Minibinder changes against a Thermoprotei cupin protein

The target was the cupin type-2 domain-containing protein from a Thermoprotei archaeon.

Target sequence: MCRGCLDLVVIIEPGDAEWVVVNEKVRRKVFSSGNLMFVIYDLDPGAEVPLHQHPEEQAGFIVKGEVEIYTDTTRRVLKEGSWYHFEPNEPHGGRVVGSQKALVVDVFTPPKKEFLEPSRK

Starting binder sequence: GPSFSFKKLIKKGNYALAAALLAAAAFALAIIAEEEEEEGSSEEEEEFRRRMRRNFRNMEKEFREAEEEVKKES

This is the structural model for those sequences.
């Protein structure tokens, strides 16, 4: 057992962050430690993240629901249990399809600074 | 078929990102469990949790297989 690791370990629990309302259909929880950021998205039917890009590398996992993922050249519907990856500055977007909510987890490296700022600026 | 594989990330040297995604999926399971305590449990919710646990185990297996494959190639 590594007792000394507790002095260097950051422990993150679900309640350590609050749901932040992004818009009427999108809420997120953000957790950041070191060079990683975890974002949990709670998405209503019809929620959409428009095509965009950012320098942070990103991977994600569909926990619940179905999400159409698009890049500037492709569109694909991903079901729960699927996961995806975007290179730095790769254009991408997505939308919840069907009548069910979606729950998605994204990981970014390095952390996206925009998500660390208060949503009311 | 699958849109992505852990083997690709690990071969590119993005092991930390692949491992972090696996941890994030487990963390999402914990959040769902907390929300269920408030609402109670229905047959649909229990079925969803069984699917999600299965999907997570598949992801873990894919990650371990990718790790082993990369080690063999090095």
């Amino acid at each position: 057992m590594c007792r000394g690791c507790l002095d260097l370990v950051v422990i993150i629990e679900p309640g350590d962050a609050e749901w932040v309302v992004v818009n009427e259909k999108v809420r997120r929880k953000v957790f950041s430690s070191g060079n990683l950021m975890f974002v949990i998205y709670d998405l209503d039917p019809g929620a959409e993240v428009p095509l965009h890009q950012h320098p942070e590398e990103q991977a994600g996992f569909i926990v619940k629901g179905e999400v159409e993922i698009y890049t500037d050249t492709t569109r694909r519907v991903l079901k729960e249990g699927s996961w995806y990856h975007f290179e730095p500055n790769e254009p991408h977007g997505g939308r919840v399809v069907g009548s069910q909510k979606a729950l998605v987890v994204d990981v970014f490296t390095p952390p996206k600074k925009e998500f660390l700022e208060p949503s009311r600026k | 078929g699958p849109s992505f594989s852990f083997k690709k990330l690990i071969k590119k040297g993005n092991y930390a990102l692949a491992a972090a995604l696996l941890a994030a999926a487990a963390f999402a399971l914990a959040i769902i469990a907390e929300e269920e305590e408030e609402e109670g449990s229905s047959e649909e919710e229990e079925e969803f949790r069984r699917r999600m646990r299965r999907n997570f185990r598949n992801m873990e297996k894919e990650f371990r297989e990718a790790e082993e494959e990369v080690k063999k190639e090095s």

Every structure and effect on binding described here was predicted by computer rather than measured.

The first mutant combined F4N, in the binder's opening loop, with E62A in helix 3, and predicted affinity fell. Phe4 had rested against target Trp83, Tyr84 and His85, while Glu62 had hydrogen-bonded to Trp83. The changes removed both an aromatic ring and a hydrogen-bond acceptor, and either loss may have mattered. No reliable binding pose emerged, and the starting design remained the running best.

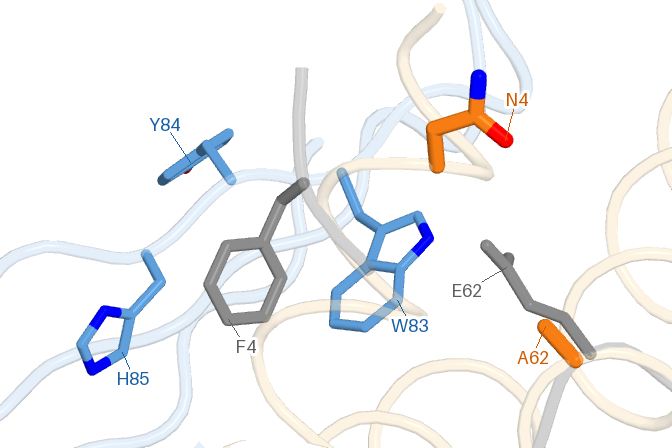
F4N and E62A laid onto the earlier pose, with old side chains in gray, new ones in orange, and target Trp83, Tyr84 and His85 in blue. Dashes in these pictures mark polar contacts in a single prediction; the text follows the consensus of the predictions, so the two can differ.

With M52F and M59L, both in helix 3, the modelled interaction got stronger. Phe52 kept the methionine's contact with target Val63, and Leu59 reached target Trp83 as well as Phe61. Binder Leu9 also met Trp83, and binder Lys12 gained a salt bridge to target Glu57. Less flexible hydrophobic side chains may have fitted this nonpolar surface better. Both changes entered the running best.

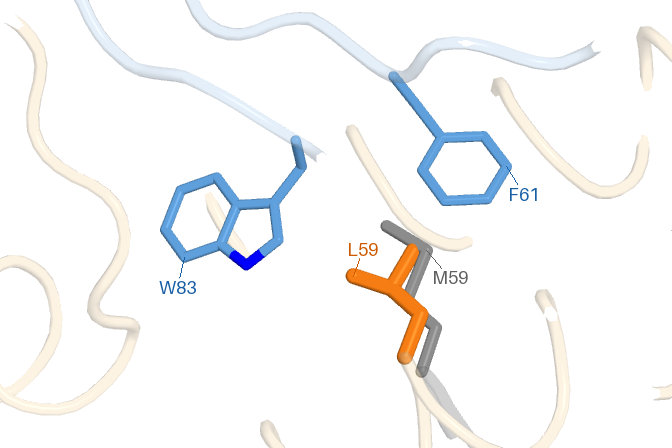
M59L beside target Phe61 and Trp83.

L21Y and A23V, in helix 2, lowered predicted affinity sharply. Leu21 had sat among target Ala59, Gly60, Phe61, Trp83 and Val107, whereas Ala23 had only grazed target Phe38. The mutant could not be placed with confidence and was dropped. Tyrosine was plausibly too long and polar for the leucine's site, although the valine may have contributed.

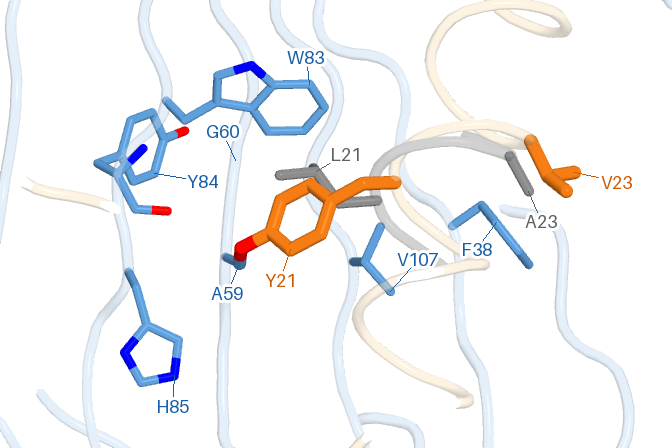
L21Y and A23V with target Phe38, Ala59, Gly60, Trp83 and Val107.

The helix 1 changes F6E and L9T left predicted affinity about the same. Phe6 and Leu9 had both leaned on target Trp83, with Leu9 also on His85, and neither replacement held a steady contact. Binder Phe4 left Trp83 too, while binder Phe63 moved against it. That contact may have compensated, or the helix 1 packing may have contributed little. The running best stood.

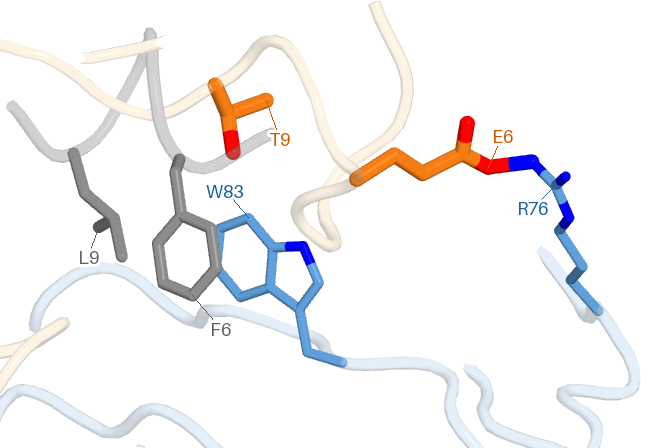
L9T and F6E near target Arg76 and Trp83, with the old binder laid onto the new pose.

A mutant carrying I32S in helix 2 and F48D in helix 3 was predicted to bind far more weakly. Ile32 had contacted target Leu103, and Phe48 had covered target Val63 and Lys64. Short polar side chains probably could not replace that packing, even with a lysine near the new aspartate. There was no dependable pose to examine, and both changes were discarded.

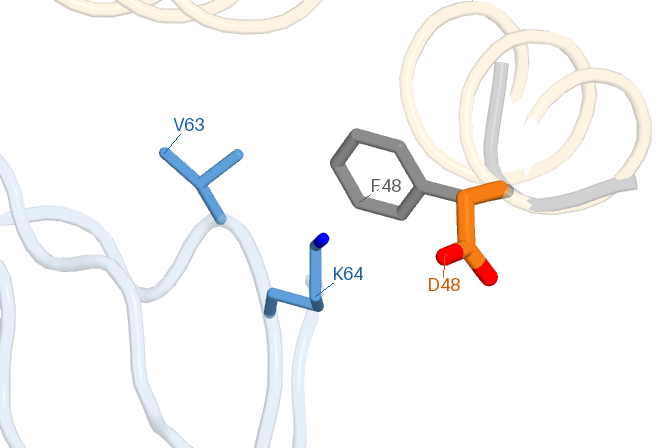
F48D beside target Val63 and Lys64.

S3N in the opening loop, L17N and A28L in helix 2, and F52L in helix 3 together made the modelled interaction much weaker. Asn3 lost the serine's backbone hydrogen bond to target His85. Asn17 hydrogen-bonded to target Glu57 but gave up Ala59 and Val107, and Leu52 only brushed the target's Val63 and Phe61. Leu28 gained packing against target Ile40, Val63 and Val105, yet binder Ala25 and Ile32 lost theirs. The lost hydrophobic contacts probably outweighed the gains, and nothing was kept.

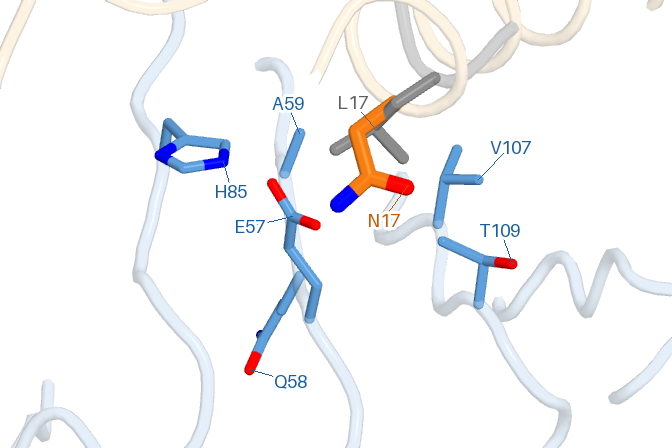
L17N among target Glu57, Gln58, Ala59, His85, Val107 and Thr109.

Predicted affinity was lower with F6L in helix 1 and L17F in helix 2. Leu6 stayed on target Trp83, although binder Phe4 lost its contact there. Phe17 added target Gln58, Phe108 and Thr109 to the leucine's partners, Glu57, Ala59 and Val107. The contacts did not clearly explain the decline, and the running best was unchanged.

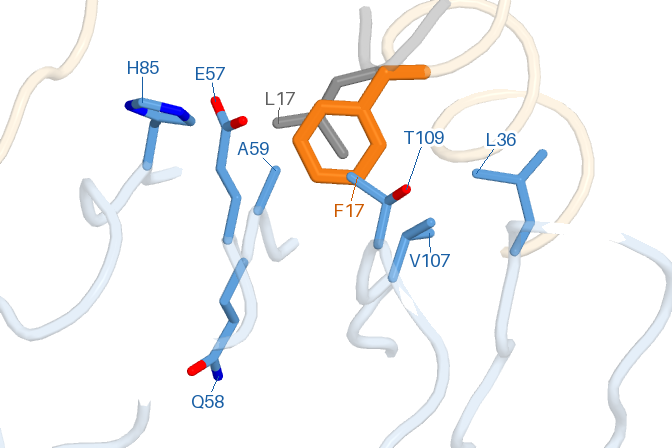
L17F with target Glu57, Gln58, Ala59, Val107 and Thr109.

When S5E in the opening loop was paired with F48K in helix 3, predicted affinity fell steeply. Ser5 had hardly met target Trp83, while Phe48 had lain across target Val63 and Lys64. The mutant had no trustworthy pose and was set aside. Both charges at position 48 had now accompanied large losses, suggesting that the missing ring mattered, though neither was tested alone.

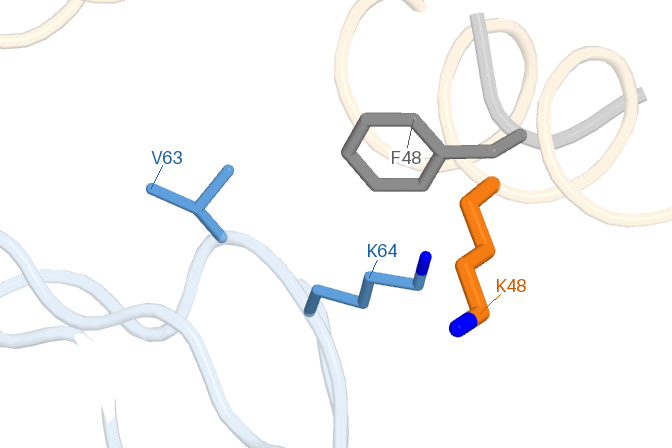
F48K laid onto the earlier pose beside target Val63 and Lys64.

I31M in helix 2 and L59Y in helix 3 weakened the modelled interaction. Met31 kept target Pro14 and Ile40 and exchanged target Phe31 for Trp19. Tyr59 hydrogen-bonded to the backbone of target Gly81 but abandoned the leucine's packing on Phe61 and Trp83, and binder Glu62 lost its bond to Trp83. The new hydrogen bond was probably a poor exchange for those contacts. Neither change was retained.

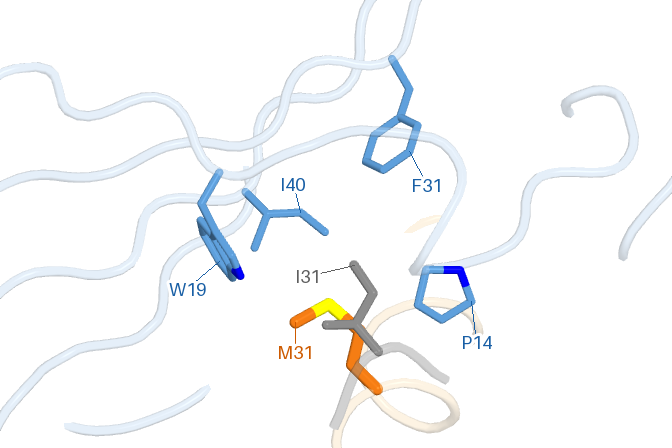
I31M among target Pro14, Trp19, Phe31 and Ile40.

With L9M in helix 1 and N14S in the following loop, predicted affinity rose. Both positions kept their partners: Met9 lay against target Trp83 and His85, and Ser14 hydrogen-bonded to target Glu57. Nearby, binder Leu17 gained target Gln58 and Phe108, so the shorter serine may have let the start of helix 2 settle closer. This mutant became the running best.

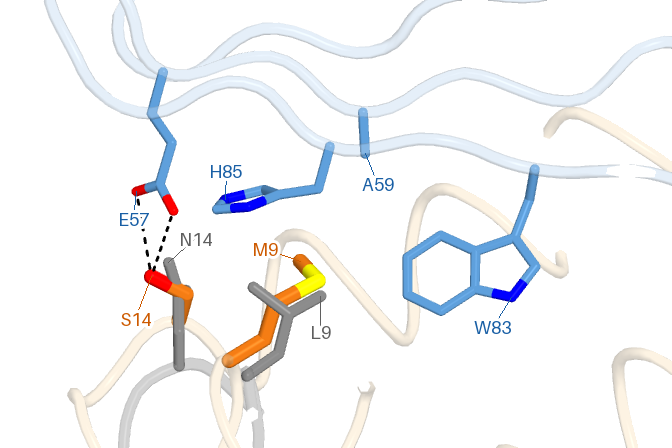
L9M and N14S with target Glu57, Ala59, Trp83 and His85.

The loop change S5N, together with L17Q, A23F and F27V in helix 2, gave a much lower predicted affinity. Leu17 had spanned target Glu57 to Ala59 and Val107 to Thr109. Ala23 had touched target Leu6, and Phe27 had covered target Ile12, Glu13, Pro14 and Phe31. No convincing pose was found, perhaps because two broad hydrophobic contacts were disturbed at once. The changes were dropped.

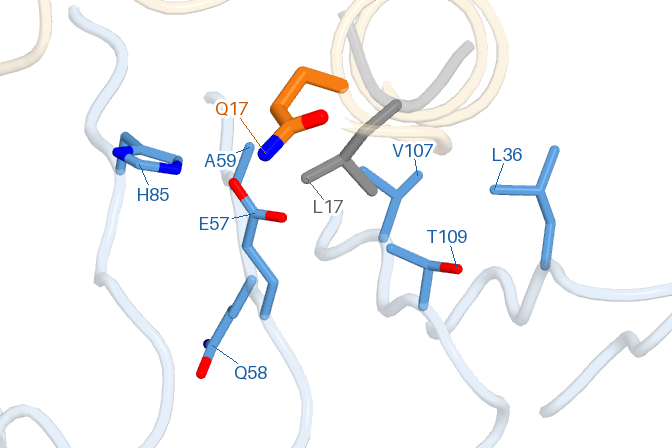
L17Q laid onto the earlier pose near target Glu57, Gln58, Ala59, Val107 and Thr109.

The mutant with S3V in the opening loop and E67Q in helix 3 was predicted to bind more weakly. Ser3 had made a backbone-to-backbone hydrogen bond with target His85, whereas Val3 merely skimmed target Arg76. Binder Ile31 also lost target Trp19. Position 67 had no stable contact in either form, which made a displaced loop the likelier cause. The running best stayed in place.

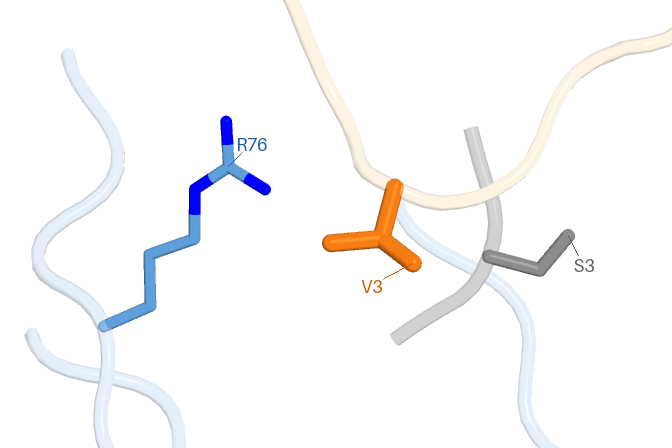
S3V near target Arg76, with the old binder laid onto the new pose.

Combining L17F and F27V in helix 2 made the modelled interaction far weaker. Phe17 touched the same target residues as the leucine, but binder Ser14 lost its hydrogen bond to target Glu57. Val27 retained only target Ile12, giving up Glu13, Pro14 and Phe31. Valine was probably too small for that patch, and the ring at position 17 may have disturbed the adjacent loop. Neither was carried forward.

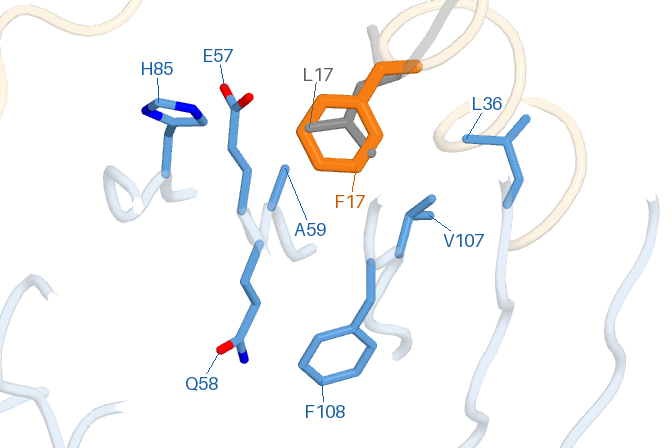
L17F among target Glu57, Gln58, Ala59, Val107 and Phe108.

P2S in the opening loop, I10L in helix 1, and A25V and A28V in helix 2 raised predicted affinity. Val25 stayed on target Phe61, and Val28 packed against target Ile40 and Val105, which the alanine had scarcely reached. Positions 2 and 10 made little or no contact before or after. The pose shifted, bringing binder Phe4 onto target Tyr84 and His85 while binder Leu21, Ala24 and Ile31 shed some packing. The valines may have filled spare room along the target's strands, though their effect was not isolated. All four changes joined the running best.

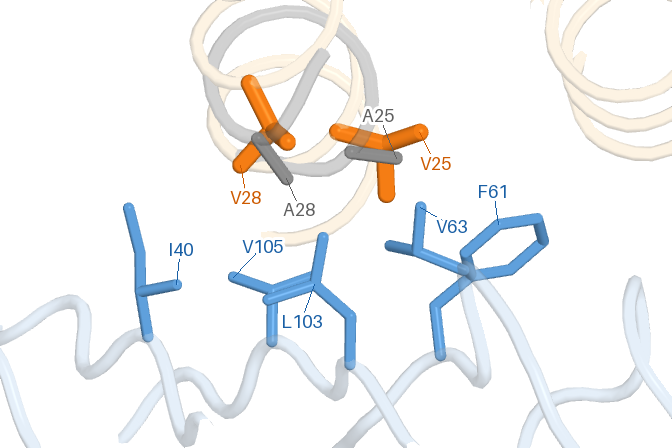
A28V and A25V with target Ile40, Phe61, Val63, Leu103 and Val105.

Predicted affinity hardly moved with S5Q in the opening loop and L22V in helix 2. Gln5 lay more fully against target Trp83 than the serine had, and position 22 still had no steady partner. The pose shifted, and binder Phe4 came away from target Trp83, Tyr84 and His85. The gain and losses may have cancelled, and the mutant was not adopted.

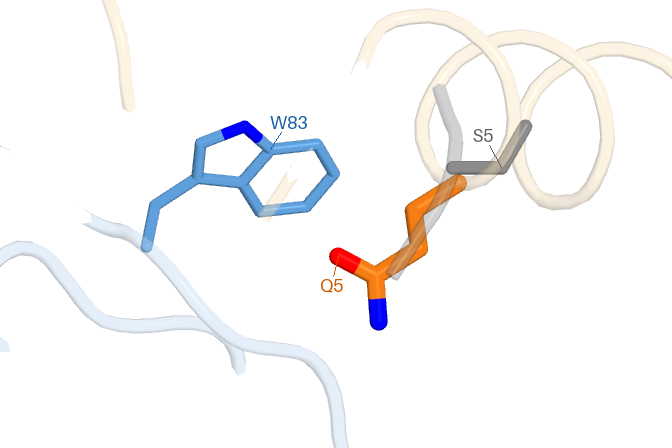
S5Q beside target Trp83.

After F6Y in helix 1 and A23F in helix 2, the modelled interaction got weaker. Tyr6 held the same contact with target Trp83, and Phe23 packed against target Phe38, which the alanine had only brushed. Meanwhile binder Phe4 lost target His85, and binder Leu17 lost target Phe108. The added bulk may have eased those residues away. Both changes were discarded.

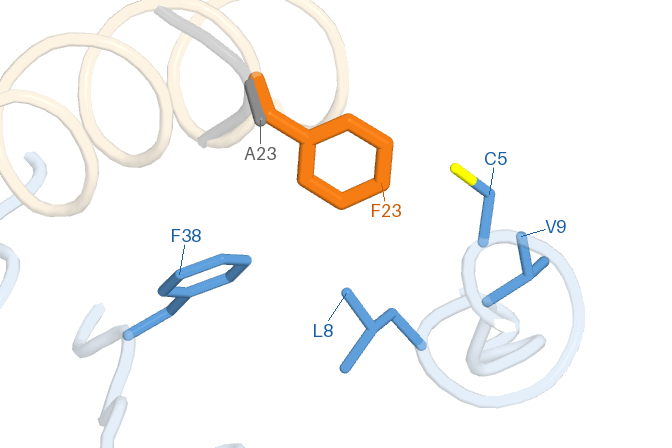
A23F with target Cys5, Leu8, Val9 and Phe38.

The helix 3 changes E46K and E62Q gave a mutant predicted to bind about as tightly as the running best. Position 46 had no lasting target contact with either charge. Gln62 preserved the hydrogen bond to target Trp83, suggesting that a neutral acceptor could serve as well as glutamate, although binder Phe4 slipped off that tryptophan. The changes were not kept.

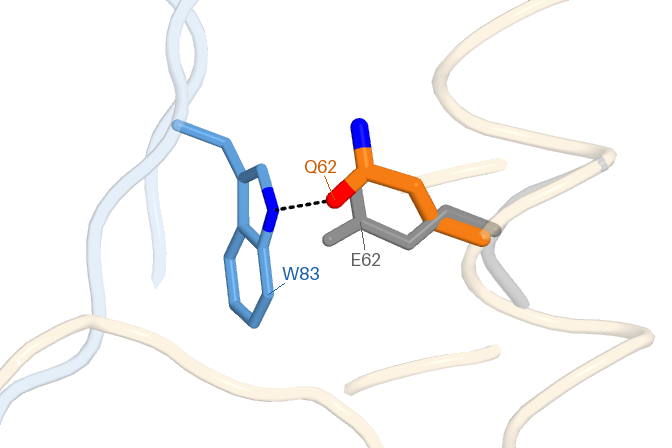
E62Q beside target Trp83.

With F6H in helix 1, I31L in helix 2, and R51Q and F52Q in helix 3, predicted affinity was far lower. His6 added a hydrogen bond to target Trp83, and Gln52 bonded to target Glu80 and the Val63 backbone. However, Gln51 lost the arginine's salt bridge to Glu80, Leu31 left target Pro14, and binder Phe48 came off Val63. The new hydrogen bonds apparently did not repay the lost charge pairing and packing, and the running best stood.

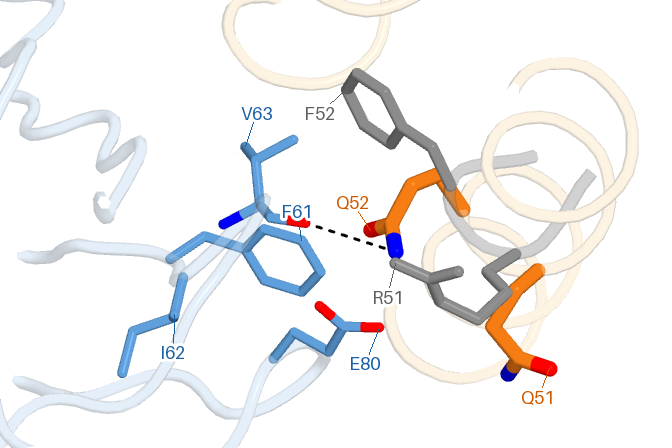
F52Q and R51Q with target Phe61, Ile62, Val63 and Glu80.

F56Y and E60Q, in helix 3, left the modelled interaction essentially unchanged. Neither position held a consistent target contact before or after, which probably explained the indifference. Binder Phe4 again lost target Trp83 without evident cost. The mutant did not replace the running best.

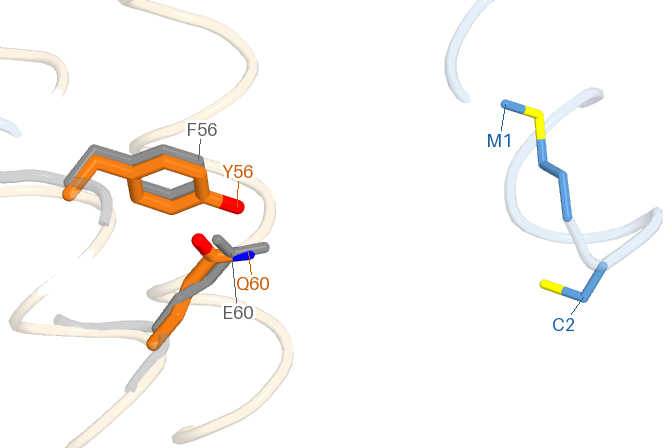
E60Q and F56Y with target Met1 and Cys2.

The best design overall carried P2S, L9M, I10L, N14S, A25V, A28V, M52F and M59L. It was predicted to bind far more tightly than the starting design, and its interface was modelled with confidence.

Final binder sequence: GSSFSFKKMLKKGSYALAAALLAAVAFVLAIIAEEEEEEGSSEEEEEFRRRFRRNFRNLEKEFREAEEEVKKES

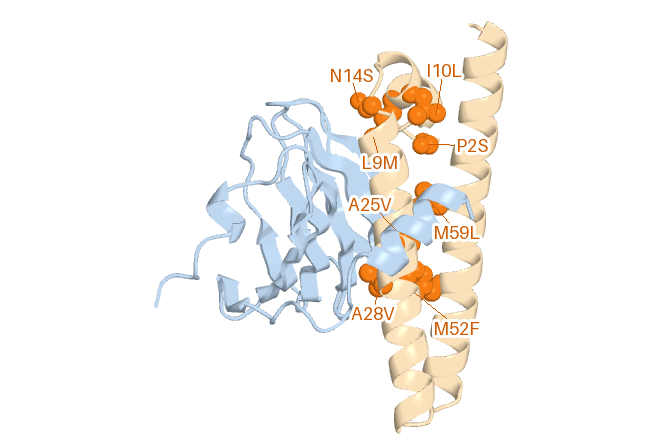
The final complex, with the target in pale blue, the binder in pale orange, and side chains that differ from the start as orange spheres.

The predictions favored a closely fitted hydrophobic face on helix 2, though changes always came in groups and the preferences at single positions remain inferences. Leu17 and Leu21 suited the surface around target Ala59 and Val107. Val25 and Val28 met target Phe61, Ile40 and Val105, and the large ring of Phe27 covered target Ile12, Pro14 and Phe31. On helix 3, the predictions favored Phe48 and Phe52 over target Val63, Leu59 against target Phe61 and Trp83, Arg51 opposite target Glu80, and a hydrogen-bond acceptor at position 62 for Trp83. Nearer the binder's N terminus they favored Ser14 bonded to target Glu57, together with Met9, while packing by positions 4, 6 and 9 could sometimes be lost at little cost.

The changes to avoid, going by lower predicted affinity, were aromatic rings at binder positions 17, 21, 23 and 59, polar or charged side chains at 17, 48 and 52, and a small side chain at 27. Extra contacts or hydrogen bonds were not enough by themselves, and the predictions preferred modest changes in size and shape that preserved the central hydrophobic packing.